Researcher: The target is an HK97 gp10 family phage protein from Burkholderiales, possibly just one domain of it: MSRTEHVTGADEAARALRSVSDQLQRGRVLRNALAAGARLVRNAAQAAAPVLAKATKRRTPGLLRKSIKVRTSKRDKADGNVGVFVNVKPAQKSQRGAASPLDPYYWQWVEFGRSAGQTKRRVRTRKQLVRRVRSVRVGPMAAAGFLQAGARQLPAALQVITPAIARGVAKLNRRSSP

The starting design is a 66-residue minibinder: ERRRREEERAREIARARAEEERRRAIERARRENPGSIYLMLFNDGGNPALDAEVSPGSLHLFPNLQ

The predicted pose of the binder on its target:
Amino acid sequence: MSRTEHVTGADEAARALRSVSDQLQRGRVLRNALAAGARLVRNAAQAAAPVLAKATKRRTPGLLRKSIKVRTSKRDKADGNVGVFVNVKPAQKSQRGAASPLDPYYWQWVEFGRSAGQTKRRVRTRKQLVRRVRSVRVGPMAAAGFLQAGARQLPAALQVITPAIARGVAKLNRRSSP
Amino acid sequence: ERRRREEERAREIARARAEEERRRAIERARRENPGSIYLMLFNDGGNPALDAEVSPGSLHLFPNLQ
């Protein structure tokens, strides 16, 4: 047990500086821990994602699998939280839509399947001056459930995240401990 | 005493606001990102590192698949 001697101001300033540094480091540690768990989800989703057997003008083989990403929530960071998510990342805004070979727009049908029938589609847009909606016949598609396969890894992701958080916290506490 | 009651009430209000903000964040995520699997850790007005024990109130892992 050390003797208590108080030097006011200096201790408060040191604590404030460590608090700022620890806040930034905590955010990084927590984000990295969540990402580690999210990679298990992504990997399982990628493994379950079907690969297109033949290229078409509007579908690139492997695009769906490659589009499954671990993504960081910038909105949650602004709120003082930490969030990551796994989904099919859409193409950049300028390249979105069924006309683009870079956009995995069809992912919902691959995940959930669809029944045979008719659906209304935007089949062509000419600038913003022309809108067309027409009925087109679509065939059935069996659900691949690749995101659901990823979601089945959430218990394993939890097992990864929990100790990663604990290790990161312990590391930060050792650096700030007197 | 009166100070203790005021502190308890303040913590209760802060907790309720944190729960509402968490609910709103989850609802927003569900609305904006269908087809996502979320892993969220909320700052419930405290230090997230002190909430390292995983609980429904601090760490949420959920699919948003319909």

How does it sit?

Modeller: All structures and binding effects here are computed, and only experiments could confirm them. The binder's first strand pairs with a target strand, with Ile37, Leu39 and Leu41 making backbone hydrogen bonds to target Val86, Val84 and Val82. Binder Leu61, Pro63 and Leu65 rest against the target's helices, while binder Arg28 and Glu32 form salt bridges with target Asp79 and Arg75, respectively.

Researcher: What would you expect from Tyr38Trp + Phe62Trp?

Modeller: Expect much weaker binding, likely. In the parent, Tyr38 lies against target Phe85 and Phe62 grazes target Leu154. The variant has no reliable placement. Either bulky indole might crowd its surroundings, but this step cannot separate them.

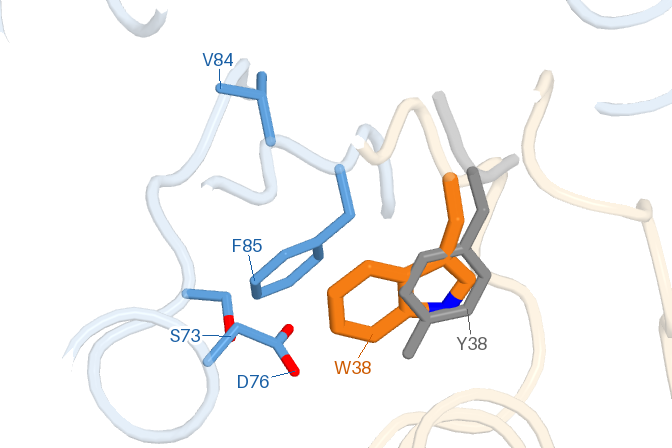
Tyr38Trp near target Ser73, Asp76 and Phe85, with the old side chain gray, the new one orange and target residues blue. Throughout, dashed lines are the polar contacts of just the one model drawn; a bond that most other predictions lack is treated as absent in the text.

Researcher: Where does Ile37Phe + Met40Asn stand relative to the parent?

Modeller: Far behind in the predictions, with no convincing docking. Ile37 sits among target Val41, Leu147, Gly150, Ala151 and Leu154, a nonpolar pocket that may be too tight for a ring. Met40 only skims the target, though a polar replacement could also unsettle the binder's strand.

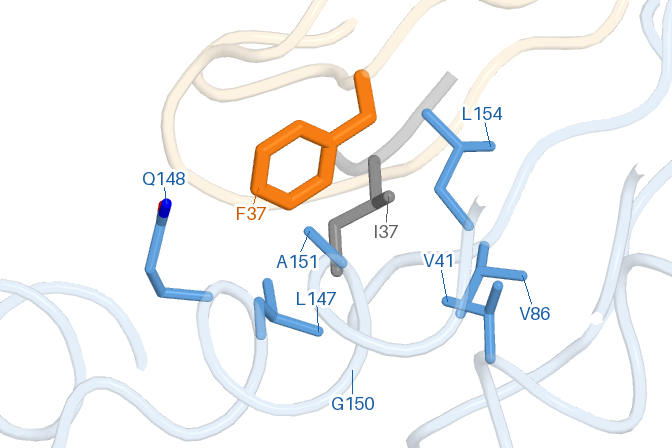
Ile37Phe among target Val41, Leu147, Ala151 and Leu154.

Researcher: Does Gly35His + Leu39Thr weaken binding?

Modeller: Yes, greatly, as modelled, and the pose becomes uncertain. Leu39 covers target Ala38 and Val84, which shorter, polar threonine would probably do poorly. Gly35 passes near target Trp107 and Leu147, where histidine may lack room.

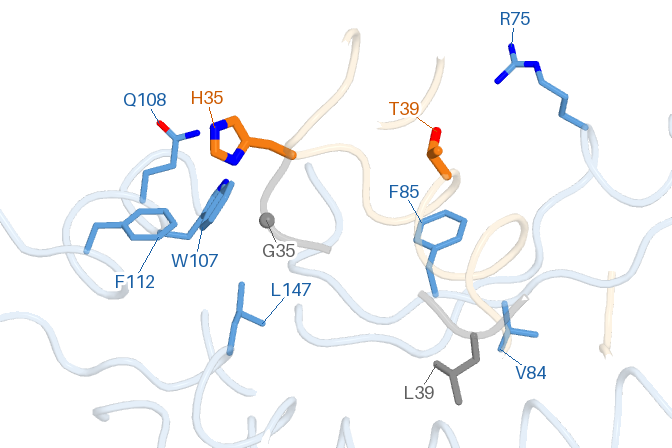
Leu39Thr + Gly35His laid onto the parent's pose, near target Val84, Phe85 and Trp107.

Researcher: What should Asn33Asp + Pro63Tyr do?

Modeller: Expect a large loss, with no dependable pose. Loop residue Asn33 brushes target Phe85 and Asn87, and Pro63, in the second strand, rests on target Ala151. The added charge or the large ring could be responsible.

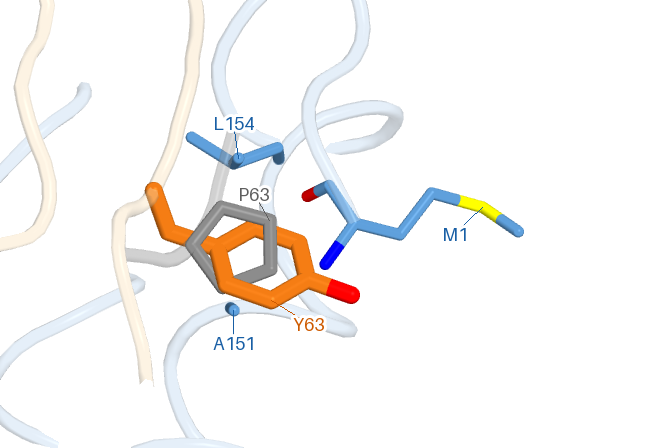
Pro63Tyr near target Met1, Ala151 and Leu154.

Researcher: How does Ile37Pro + Ala49Leu compare?

Modeller: It is predicted far behind, without a settled position. Proline lacks the backbone NH used in strand pairing, so it could disrupt the link to target Val86 as well as underfill the pocket. Loop residue Ala49 has only glancing contact with target Arg26, and its share is unknown.

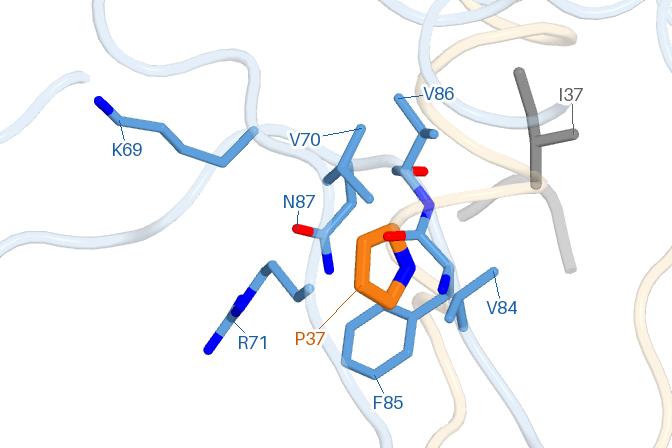
Ile37Pro laid onto the parent's pose, near target Phe85, Val86 and Asn87.

Researcher: Does Leu39Pro + Phe62Val weaken binding?

Modeller: Yes, sharply, in the prediction, and no clear complex emerges. Proline plausibly interrupts the pairing with target Val84 and sacrifices leucine's nonpolar contacts. Shrinking Phe62, beside target Leu154, might contribute too.

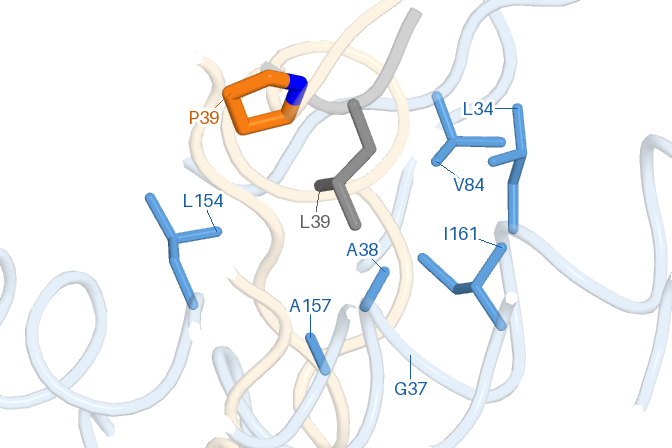
Leu39Pro laid onto the parent's pose, near target Leu34, Ala38 and Val84.

Researcher: What would you expect from Ile37Ala + Gln66Asn?

Modeller: Much weaker binding, probably, with the docking unresolved. Alanine can still pair through its backbone but would leave the pocket largely empty. Terminal Gln66 only grazes target Phe112, so I suspect the lost isoleucine more.

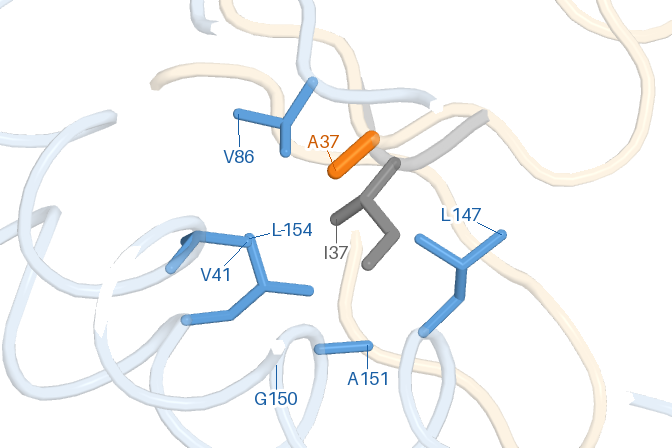
Ile37Ala among target Val41, Leu147, Ala151 and Leu154.

Researcher: Where does Tyr38Val + Met40Tyr stand?

Modeller: Behind the parent, as computed, and in a different pose. Val38 only skims target Val84 and Phe85, losing tyrosine's close contact with Phe85. Tyr40 hydrogen-bonds to target Asp76 and presses against Asn81 and Gly83, which methionine did not. New contacts need not make a better interface overall.

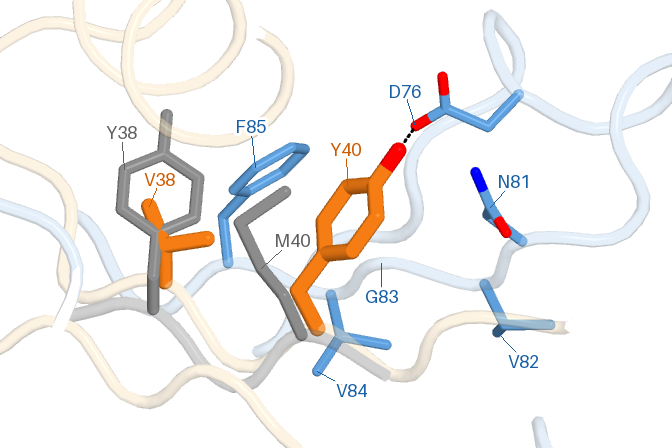
Tyr38Val + Met40Tyr near target Asp76, Asn81, Gly83 and Phe85.

Researcher: Does Leu59Ile + Leu65Val weaken binding?

Modeller: Yes, the model says so, and the binder shifts. Leu65 lies against target Phe112, Leu147 and Gln148, whereas Val65 just brushes target Trp109. Position 59 moves from the fringe of target Leu158 and Ile161 onto Leu147, Gln148 and Ala151, and binder Pro63 leaves Ala151. These conservative swaps seem to displace the second strand.

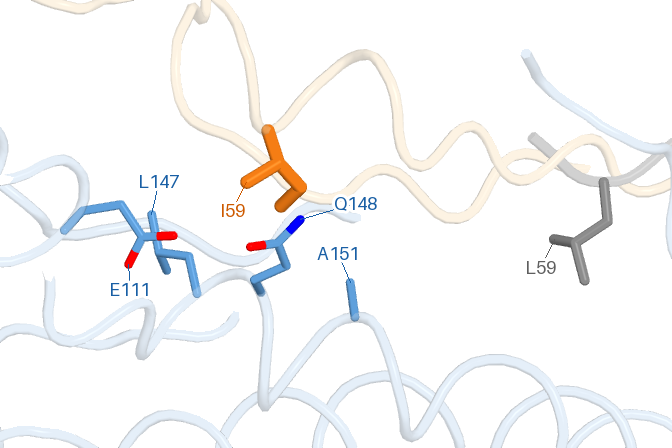
Leu59Ile near target Leu147, Gln148 and Ala151, with the parent laid onto the new pose.

Researcher: What should Ser36Thr + Ile37Ser do?

Modeller: Expect far weaker binding and no trustworthy pose. Ser36 touches target Phe85 and hydrogen-bonds to Asn87, and threonine at least keeps a hydroxyl. A small, polar serine in Ile37's greasy pocket looks the likelier cause.

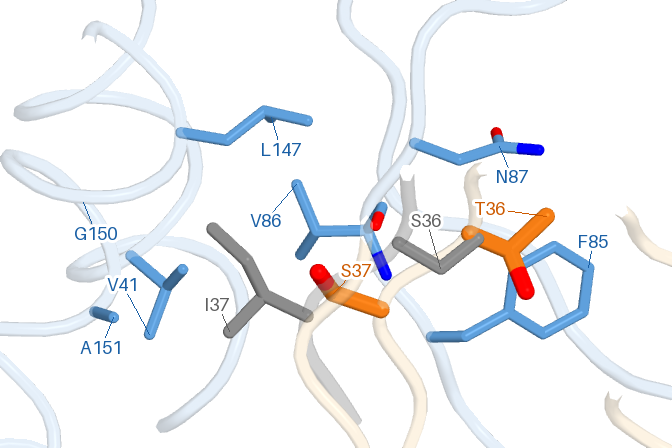
Ser36Thr + Ile37Ser near target Val41, Phe85, Asn87 and Leu147.

Researcher: How does Asn33Phe + Leu61Arg compare?

Modeller: It falls behind in the predictions and docks differently. Phe33 makes fuller contact with target Phe85 than asparagine did. However, Leu61 nestles against target Leu154, Leu158 and Ile161, while Arg61 finds no lasting contact. That nonpolar patch probably disfavors a charge.

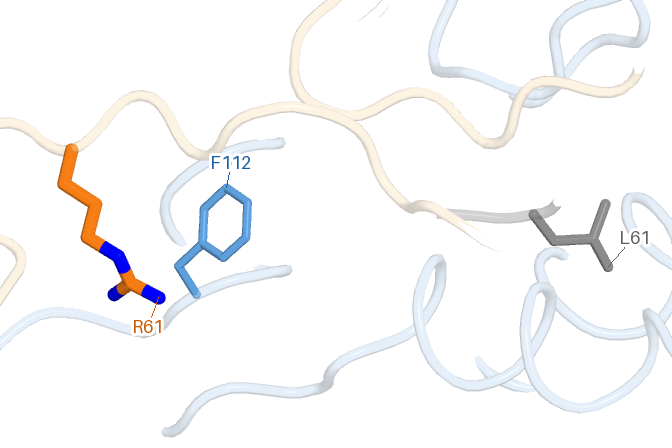
Leu61Arg with target Phe112, the parent laid onto the new pose.

Researcher: Does Ile37Pro + Leu65Glu weaken binding?

Modeller: Yes, heavily, as modelled, leaving no credible placement. Proline again threatens the pairing with target Val86, and glutamate brings charge to where leucine meets target Phe112 and Leu147. Both could hurt.

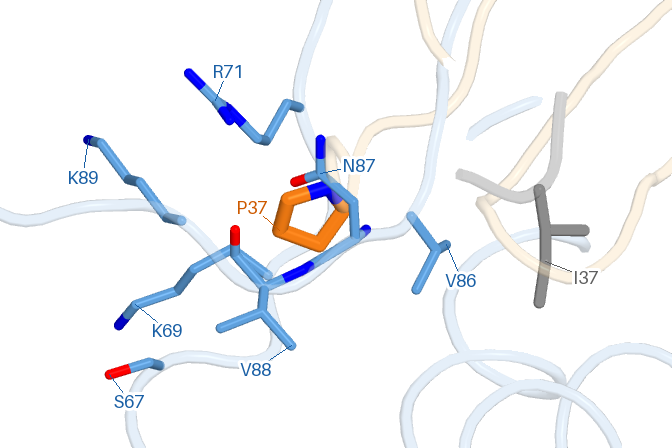
Ile37Pro laid onto the parent's pose, near target Val86, Asn87 and Val88.

Researcher: What would you expect from Arg28Lys + Phe62Val?

Modeller: Weaker binding, likely, with an uncertain pose. Helix residue Arg28 bridges to target Asp79 and lies along target Arg75 despite their like charges. Lysine keeps the charge but lacks the flat guanidinium group that may suit this arrangement. Phe62Val also features in an earlier loss, so it remains a suspect.

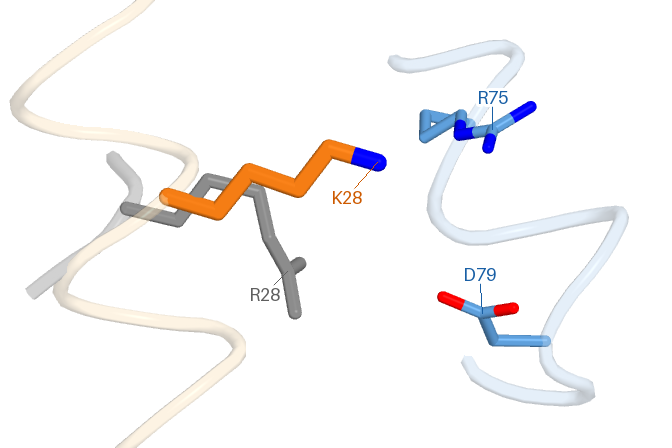
Arg28Lys beside target Arg75 and Asp79.

Researcher: Where does Gly45Pro + Gly57Pro stand?

Modeller: Ahead of the parent in the predictions, so it becomes the new parent. Neither loop glycine holds a steady contact, but Pro45 meets target Arg26 and Leu30, and Pro57 meets target Ala14. As the pose shifts, binder Asp44 gains a backbone hydrogen bond to target Gly80 and contact with Val82. Binder Leu59 reaches target Ile161, while Leu65 loses target Phe112. The prolines may stiffen the loops while adding nonpolar surface, though neither earns the credit alone.

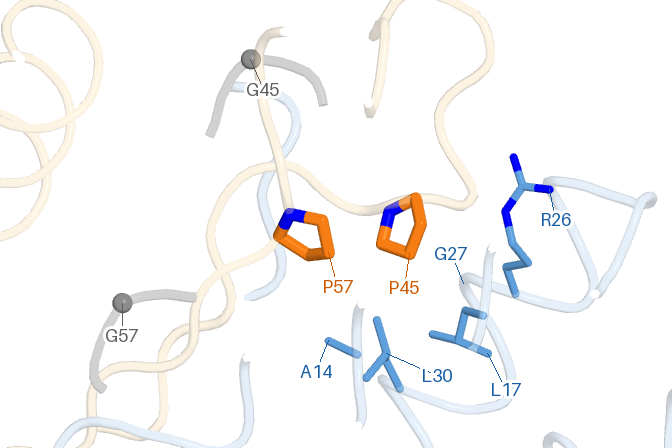
Gly45Pro + Gly57Pro near target Ala14, Arg26 and Leu30, with the former parent laid onto the new pose.

Researcher: Does Asp44Pro + Pro63Glu weaken binding?

Modeller: No, it is predicted to strengthen it, and both swaps carry forward. Position 44 gives up a salt bridge with target Arg31 and its Gly80 hydrogen bond, but proline fits against target Leu30, Gly80 and Asn81. Glu63 loses proline's contact with target Glu5, keeps Ala151 and hydrogen-bonds to Gln148. Binder Tyr38 gains a hydrogen bond to target Ser73, while binder Leu39, Pro45 and Leu61 lose target Gly37, Leu30 and Ile161, respectively. A firmer loop and the new polar bonds may outweigh those losses.

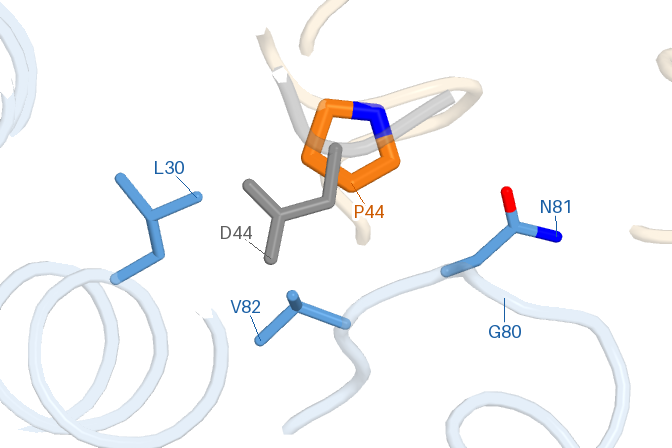
Asp44Pro near target Leu30, Gly80 and Asn81, with the former parent laid onto the new pose.

Researcher: What should Glu8Leu + Ile26Glu do?

Modeller: Expect roughly unchanged binding, so the parent stays. Both positions lie in the binder's helix and have no persistent target contact before or after, which probably explains the indifference.

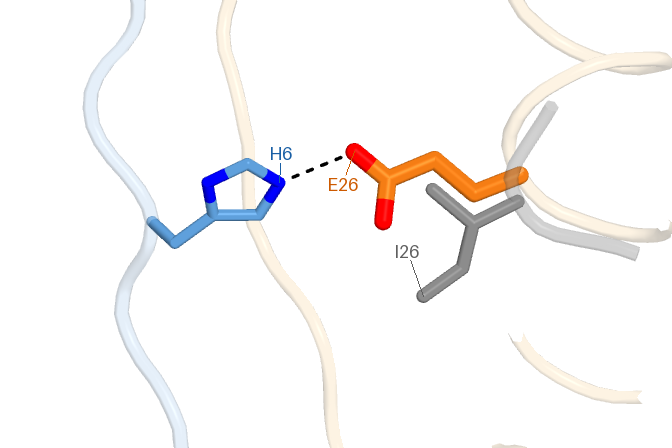
Ile26Glu with target His6.

Researcher: Which design is best overall?

Modeller: The one carrying Asp44Pro + Gly45Pro + Gly57Pro + Pro63Glu, predicted to bind far better than the start, with a confidently modelled interface: ERRRREEERAREIARARAEEERRRAIERARRENPGSIYLMLFNPPGNPALDAEVSPPSLHLFENLQ

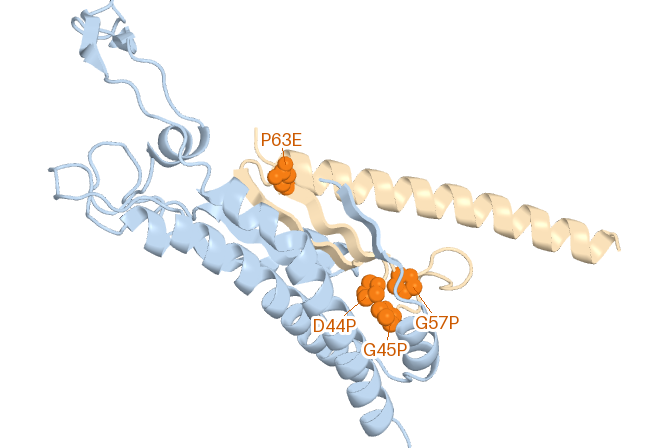
The final complex, with the target pale blue, the binder pale orange and side chains that differ from the start as orange spheres.

Researcher: What does this target want from a binder?

Modeller: Every step pairs swaps, so preferences at single positions are inferences. The predictions favor an unbroken binder strand pairing with target Val82, Val84 and Val86, with isoleucine filling the pocket at 37 and leucines at 39 and 41. Beside these, they favor Ser36 bonding to target Asn87, and Tyr38 lying on target Phe85 with its hydroxyl reaching Ser73 and Asp76.

Against the target's helices, they favor leucines at binder positions 59, 61 and 65, with Glu63 reaching target Gln148. Binder Arg28 and Glu32 complement target Asp79 and Arg75, and loop prolines suit positions 44, 45 and 57.

They argue against proline in the pairing strand, smaller, polar or aromatic replacements for Ile37, shortening Leu39 or Leu65, and charge at 61 or 65. Phe62 is also best kept, since every variant replacing it is predicted to bind less well, though its light contact does not explain why.